Researcher: We're looking at a 69-residue minibinder against holo-[acyl-carrier-protein] synthase from Ignavibacteria. What are the two starting sequences?

Modeller: The target chain, or possibly one domain of it, is MIVGTGVDIIEIDRIQKSIERYEDRFLNKIYTPTEIEYCSAKADKYRRFAARWAIKEAVYKALMKFDETIAWKDISVKNDSDGAPVLEELEKITRIKEMGISVHITLSHSNNYAVAMAIAEK
The starting binder is EEEEEEDEEREIARAAARFGDKPIDRIEEAFIEAATSYKNGEISDSELLLIILEILLEAEEEEEEEERR

Predicted complex (target, then binder):
């Protein structure tokens, strides 16, 4: 049974401009060290940062009815052995799973936009 | 308009809380413009969050500069 959904879209250029202006101050507010290390190592790093912003927002929207205190850094994206994005099982994500809730994420992007979707099911 | 501003203040406070910051006691014109653009459908909720964060980061930089004086 689907119990939550979330979607988000963001312009890659907007994320790029914020990172260029505020650098670590922006990054450390939103992203975990794992995410910063991964995205910063990529040639298309701003697209990857934008995708993670979109994933985090989509996941928040899908889960907020269960825990409104979920913050940006409580949602951390890593890649599995097949390269697919998955949520790192940090404290609050683990608690959601202990409630019997599975979270599924996906993303897509073009030259200009990143979009992400999250589905919470029980 | 007065009700619109109160709704905008609630949206701004909700957005700021998402970043772990204290609620904003004072509303700046830039916050109000961003919230109005969001309510008019001119920017997305994601863009509103980004703008709110940028304004908060500017305020932190100014506060840190004042503390070093």
């Amino acid at each position: 049974m689907i119990v939550g959904t979330g979607v988000d879209i963001i312009e890659i250029d907007r994320i790029q401009k914020s990172i260029e202006r505020y650098e670590d101050r922006f990054l450390n507010k939103i992203y975990t060290p794992t995410e910063i290390e991964y995205c910063s190592a990529k040639a298309d790093k701003y697209r990857r940062f934008a995708a993670r912003w979109a994933i985090k927002e989509a996941v928040y929207k899908a889960l907020m009815k269960f825990d409104e205190t979920i913050a940006w850094k409580d949602i951390s994206v890593k890649n599995d052995s097949d390269g697919a994005p998955v949520l790192e099982e940090l404290e609050k994500i683990t608690r959601i799973k202990e409630m019997g809730i599975s979270v599924h994420i996906t993303l897509s992007h073009s030259n200009n936009y990143a979009v992400a979707m999250a589905i919470a099911e029980k | 308009e007065e009700e619109e501003e109160e709704d905008e203040e609630r949206e701004i406070a909700r957005a700021a809380a998402r970043f772990g910051d204290k609620p904003i006691d004072r509303i700046e014109e830039a916050f109000i413009e961003a919230a109005t653009s969001y309510k008019n459908g001119e920017i997305s909720d994601s863009e509103l969050l980004l703008i709110i964060l940028e304004i908060l980061l500017e305020a932190e930089e100014e506060e840190e500069e004042e503390e070093r004086r």
Every structure and every binding effect we discuss is a computed prediction, not a measurement.

Researcher: How does the starting design sit?

Modeller: Two of its helices make the modelled interface. On helix 1, binder R18 pairs with target E57 and lies against Y60 and W72, while F19 packs on I30 and W72. Helix 3 runs along target helix residues from R14 to I30. Its leucines, L49, L50, L53 and L57, cover W53, I15, F26 and neighbors, and its glutamates face target R14, R21, R25 and K29. One awkward spot is binder D45, which bridges to K61 but sits near acidic D8 and E57.

Researcher: The first round pairs D21→S in a loop with L49→F on helix 3. What happens?

Modeller: The pair is disfavored by the calculation, so the working design stays as it is. D21 has a salt bridge with target K29; S21 keeps only a hydrogen bond. F49 still packs on W53 and also touches E57. The loss of charge pairing at K29 probably matters, but the edits aren't separated.

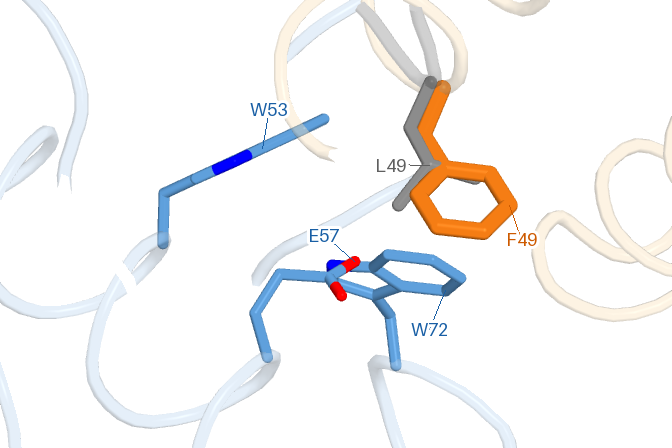
L49→F near target W53, E57 and W72, with the old side chain gray, the new one orange and the target's residues blue. These views use one predicted model apiece and draw its polar contacts as dashes; the text goes by what most predictions agree on, which may be fewer bonds.

Researcher: Next, F19→E on helix 1 with L50→I on helix 3?

Modeller: Together they're expected to make a much weaker binder, and neither is kept. F19 packs on I30 and W72; L50 fills a pocket lined by target R14, I15, F26 and W53. The variant has no reliable predicted placement, so its new contacts can't be read. A charged E19 likely suits that greasy contact badly, though L50→I may share the blame.

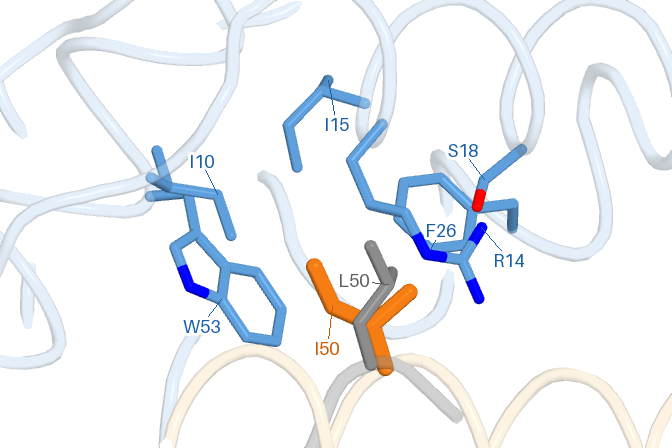
L50→I beside target I10, R14, I15, S18, F26 and W53.

Researcher: What about two neighbors on helix 3, L49→V and L50→Y?

Modeller: That round is predicted to be strongly deleterious, and the working design is unchanged. L49 rests on W53, and L50 touches R14, I15, F26 and W53. One likely problem is size: valine is smaller than leucine, and tyrosine is bulkier. The uncertain pose doesn't show which edit hurts more.

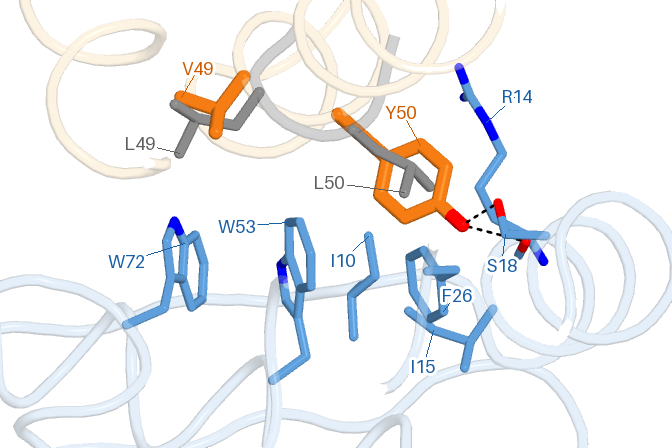
L49→V and L50→Y with target I10, R14, I15, S18, F26, W53 and W72.

Researcher: Then R18→W on helix 1 and E54→Q on helix 3?

Modeller: This is a poorer predicted binder, and we keep neither edit. R18 pairs with E57, packs on Y60 and W72, and makes a backbone hydrogen bond to W72. E54 bridges to target R14, hydrogen-bonds S18 and meets Y22. Both replacements are uncharged, so the likely cost is two salt bridges, although the variant's own contacts are unresolved.

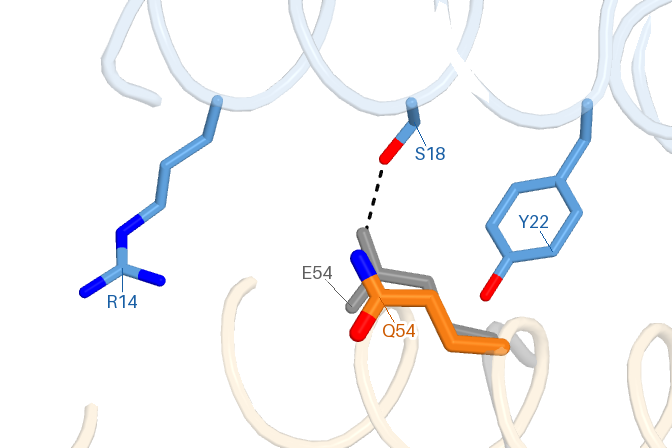
E54→Q near target R14, S18 and Y22.

Researcher: How do three helix 3 edits fare: L50→F, E54→P and E60→N?

Modeller: The trio is predicted to destabilize the complex severely, so it's dropped. It alters L50's greasy contacts, E54's links to R14 and S18, and E60's salt bridges with R25 and K29. Proline is a poor fit inside a helix, which may be a large part of the trouble. No trustworthy pose exists to divide the blame.

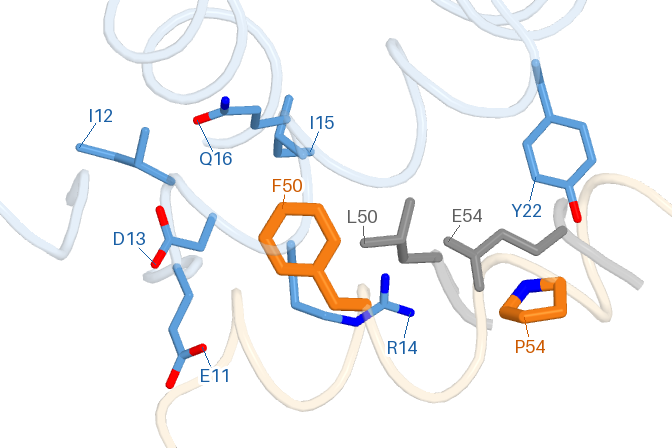
L50→F and E54→P laid onto the earlier design's pose, with target E11, I12, D13, R14, I15, Q16 and Y22.

Researcher: And L50→N with E58→M, also on helix 3?

Modeller: Strongly disfavored by the calculation; both positions revert. L50 sits among I15, F26 and W53, where a polar asparagine is probably unwelcome. E58 bridges to target R21 and hydrogen-bonds Y22, and methionine can't replace that charge. Which loss dominates is unknown.

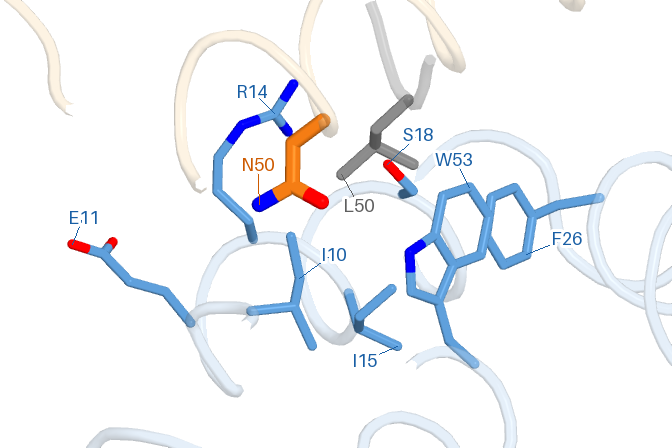
L50→N laid onto the earlier design's pose, near target I10, E11, R14, I15, S18, F26 and W53.

Researcher: What if helix 3 takes E54→G and L57→Y?

Modeller: We should expect a much weaker binder, and the working design stands. Glycine has no side chain to hold target R14 or S18 as E54 does, a plausible cause of the drop. L57 packs on Y22, R25, F26 and K29; whether Y57 could do likewise is unclear, because the model doesn't place this variant dependably.

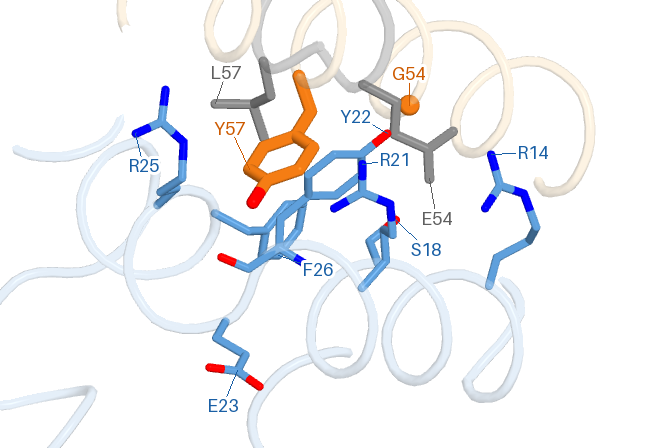
E54→G and L57→Y laid onto the earlier design's pose, with target R14, S18, R21, Y22, E23, R25 and F26.

Researcher: The next round combines R18→K on helix 1 with D45→Q and E58→W on helix 3. Does it help?

Modeller: No, it's a far poorer predicted binder, and nothing carries forward. K18 keeps the positive charge facing E57, so charge alone doesn't explain the result. Q45 removes both the clash with D8 and E57 and the bridge to K61. W58 gives up E58's charge pairing with R21, perhaps the clearest loss, but the three effects can't be separated.

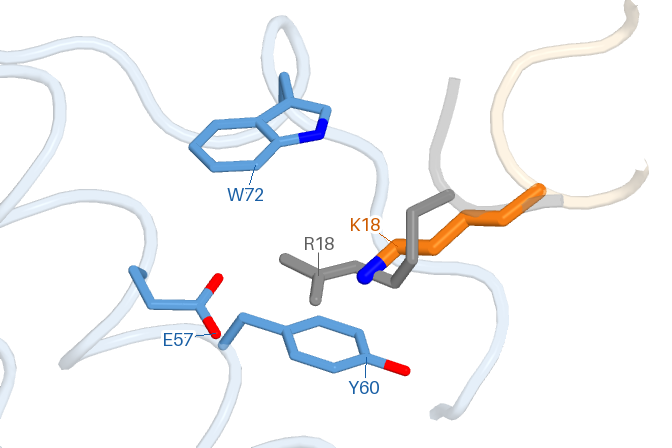
R18→K laid onto the earlier design's pose, with target E57, Y60 and W72.

Researcher: Now F19→I on helix 1, plus E61→N and E64→W toward the end of helix 3?

Modeller: This set is predicted to be highly deleterious, leaving the working design alone. F19 loses its aromatic ring beside I30 and W72. E61 bridges to R21 and R25, and E64 to R25, so two acids facing basic residues also go. That lost charge likely contributes, but no confident contacts show how much.

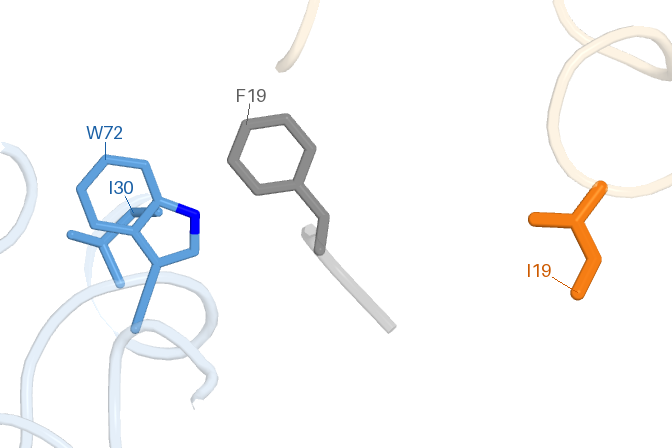
F19→I laid onto the earlier design's pose, beside target I30 and W72.

Researcher: Does S46→N on helix 3 work alongside L50→I?

Modeller: The combination is predicted to destabilize the complex strongly, and we don't adopt it. S46 hydrogen-bonds D8 and W53, while L50 packs on R14, I15, F26 and W53. Asparagine is polar too, so the altered shape at L50 is a reasonable suspect, not a proven one. The new arrangement is too uncertain to read.

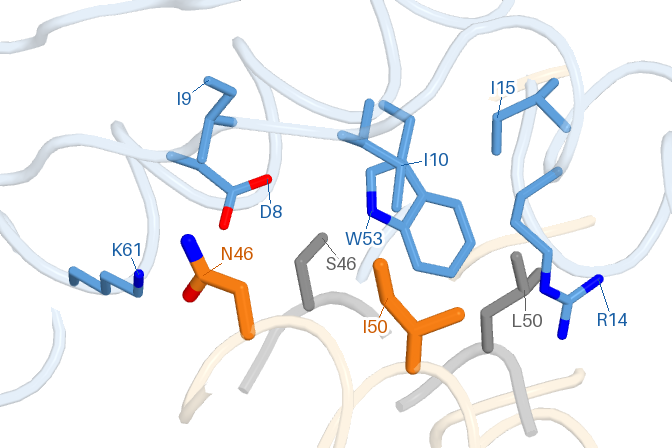
S46→N and L50→I laid onto the earlier design's pose, with target D8, I9, I10, R14, I15, W53 and K61.

Researcher: A single edit would be easier to interpret. What does F19→M do?

Modeller: It's disfavored by the calculation, so F19 stays. Here the effect belongs to one position: helix 1's contact with I30 and W72. Methionine is greasy but not aromatic, which suggests the ring itself matters. The variant's pose isn't settled enough to show what replaces the contact.

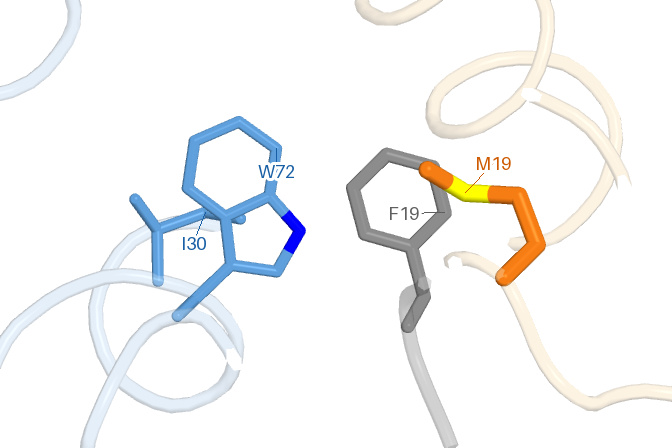
F19→M next to target I30 and W72.

Researcher: And R14→L on the binder's helix 1, also alone?

Modeller: This one is a better predicted binder, and L14 joins the working design. The binder's R14 has no steady target contact, and L14 makes only a marginal one with E68. Elsewhere, S46 now packs on W53, L50 reaches I10, and R18 shares a backbone-to-backbone hydrogen bond with W72. The contacts don't explain how a change at position 14 brings these about.

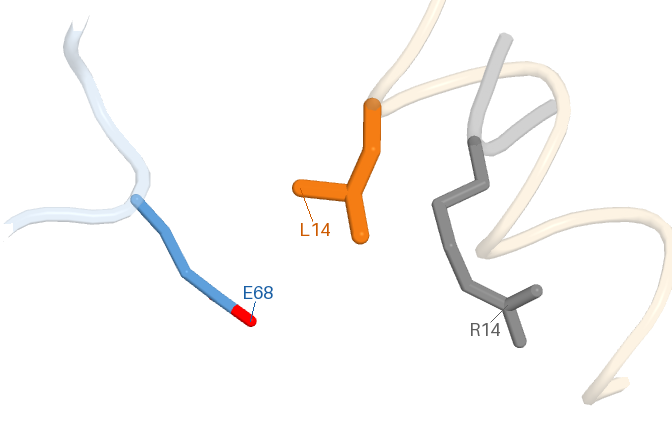
R14→L on the binder, near target E68.

Researcher: From that design, what do D21→E in the loop and D45→R and E61→M on helix 3 do?

Modeller: As a set they're predicted to be beneficial, and all three carry forward. E21 keeps the salt bridge with K29. R45 now pairs with E57, where D45 had been a like charge; this reversal is a likely source of the gain. M61 still packs on Y22 and R25 but loses the bridge to R21. L50 also loses its contact with I10, and no edit can be credited alone.

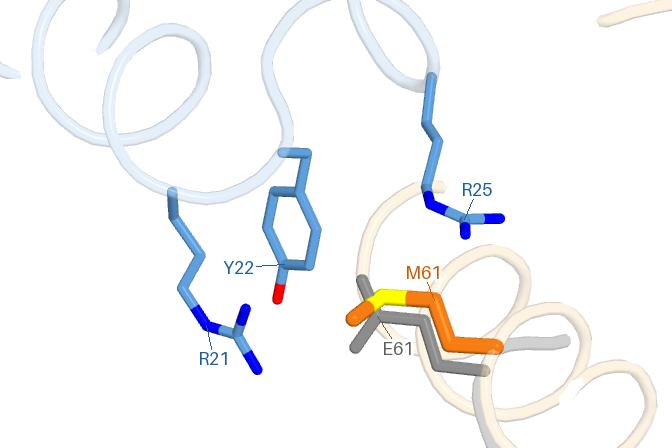
E61→M with target R21, Y22 and R25.

Researcher: Can this version take F19→E, K39→V on helix 2 and S46→N?

Modeller: It's expected to be a much weaker binder with them, so all three are discarded. K39 has no steady target contact, and S46 already bonds D8 and W53 and packs on W53. The likelier problem is again a charged E19 in place of the ring against I30 and W72. With no dependable pose, that stays an inference.

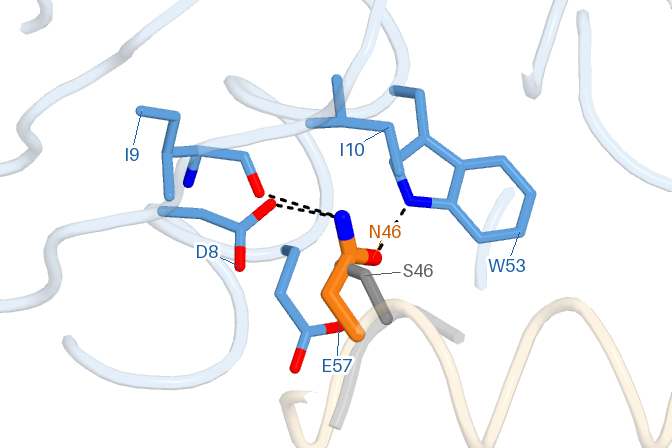
S46→N near target D8, I9, I10, W53 and E57.

Researcher: What about E54→R, L57→E and R68→Y, all on helix 3?

Modeller: They're strongly disfavored by the calculation, and the working design holds. R54 would bring positive charge to target R14, which E54 bridges, so repulsion is a likely factor. E57 puts an acid where L57 packs on Y22 and F26. Y68 removes a like charge near R25, but any benefit is hidden in the combined result.

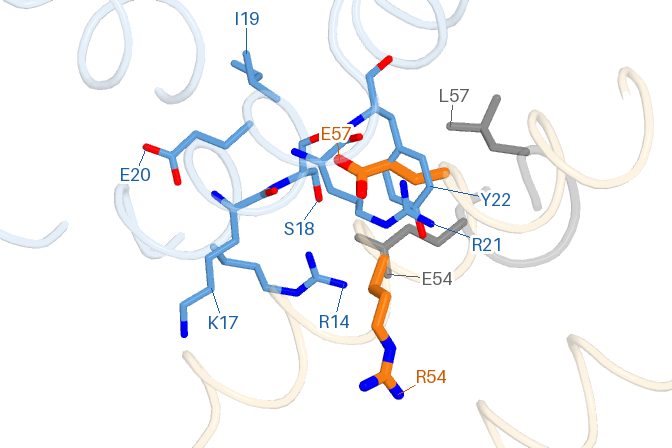
E54→R and L57→E laid onto the earlier design's pose, with target R14, K17, S18, I19, E20, R21 and Y22.

Researcher: Next come R18→P on helix 1, E21→D in the loop and M61→L on helix 3.

Modeller: Together they make a far poorer predicted binder, and none is kept. P18 and D21 have no steady target contacts, so the links to E57, W72 and K29 disappear. L61 touches R25 but no longer Y22. Binder R10 also loses its bridge to E68. Proline can't supply R18's positive charge, a probable part of the cost.

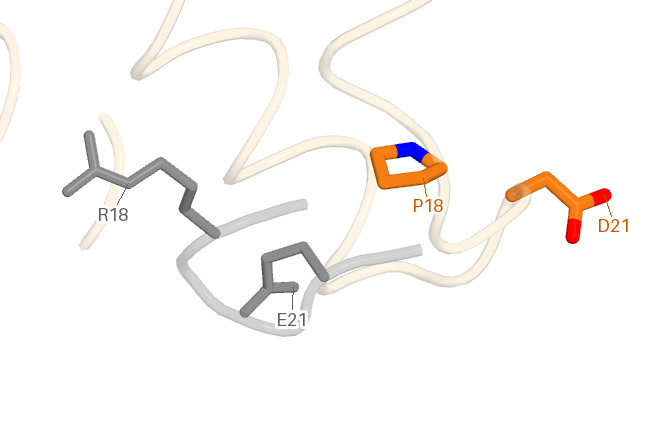
R18→P and E21→D, with the old binder laid onto the new pose; no target residue is close enough to be drawn.

Researcher: And S46→N with L57→I on helix 3?

Modeller: The pair is predicted to stabilize the complex, and both edits enter the working design. N46 keeps the hydrogen bonds to D8 and W53, adds one to the backbone of I9, and packs on I10 as well as W53. Its larger polar side chain probably helps. I57 still packs on Y22, R25 and F26 but leaves K29. The edits aren't tested apart.

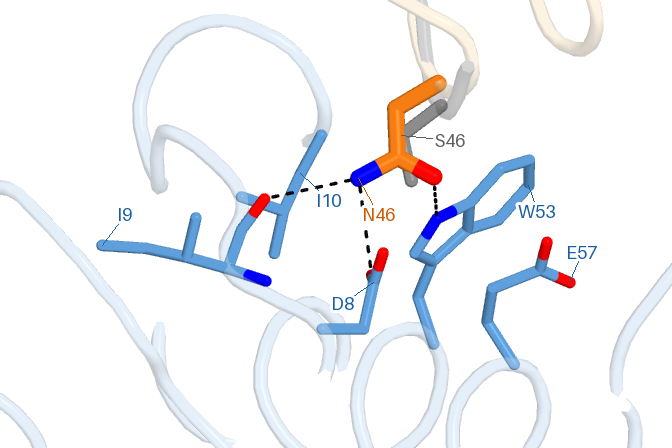
S46→N with target D8, I9, I10, W53 and E57.

Researcher: So which design is the best overall?

Modeller: It's this last one, carrying R14→L, D21→E, D45→R, S46→N, L57→I and E61→M. It's predicted to bind far more strongly than the start, with a confidently modelled interface. Its sequence is EEEEEEDEEREIALAAARFGEKPIDRIEEAFIEAATSYKNGEISRNELLLIILEILIEAEMEEEEEERR

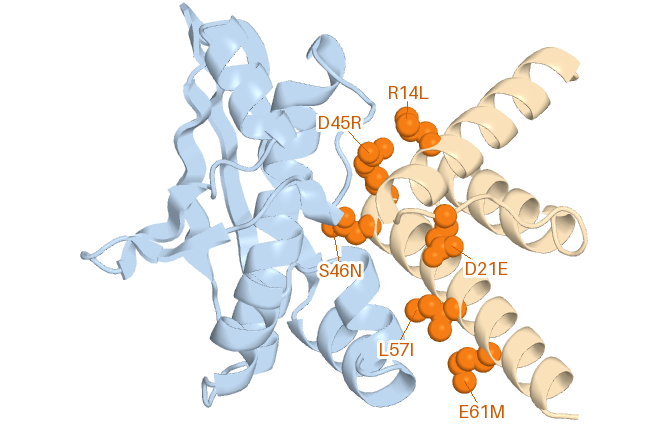
The whole complex, target pale blue and binder pale orange, with side chains that differ from the start as orange spheres.

Researcher: What does this target want from a binder?

Modeller: The predictions favor an aromatic residue at 19 against I30 and W72; methionine loses ground even as a lone edit. They also favor leucine at 50, where I, Y, F and N all appear in losing rounds, though always with partners. Position 57 wants a greasy side chain: isoleucine sits in a winning pair, while Y and E appear in losing sets.

Charge should complement the target. Keep an acid at 54 for target R14 and at 58 for R21, and preferably glutamate at 21 for K29. Keep arginine at 18, near E57 and W72. At 45, arginine facing E57 looks better than an acid, and at 46, asparagine suits D8, I9 and W53 when L50 and F19 are intact. Not every acid is essential, since M61 belongs to a winning set.

What to avoid is charge at 19, polarity at 50, and proline at 18 or 54. Most of these lessons come from combined edits, so they're leanings to test one at a time.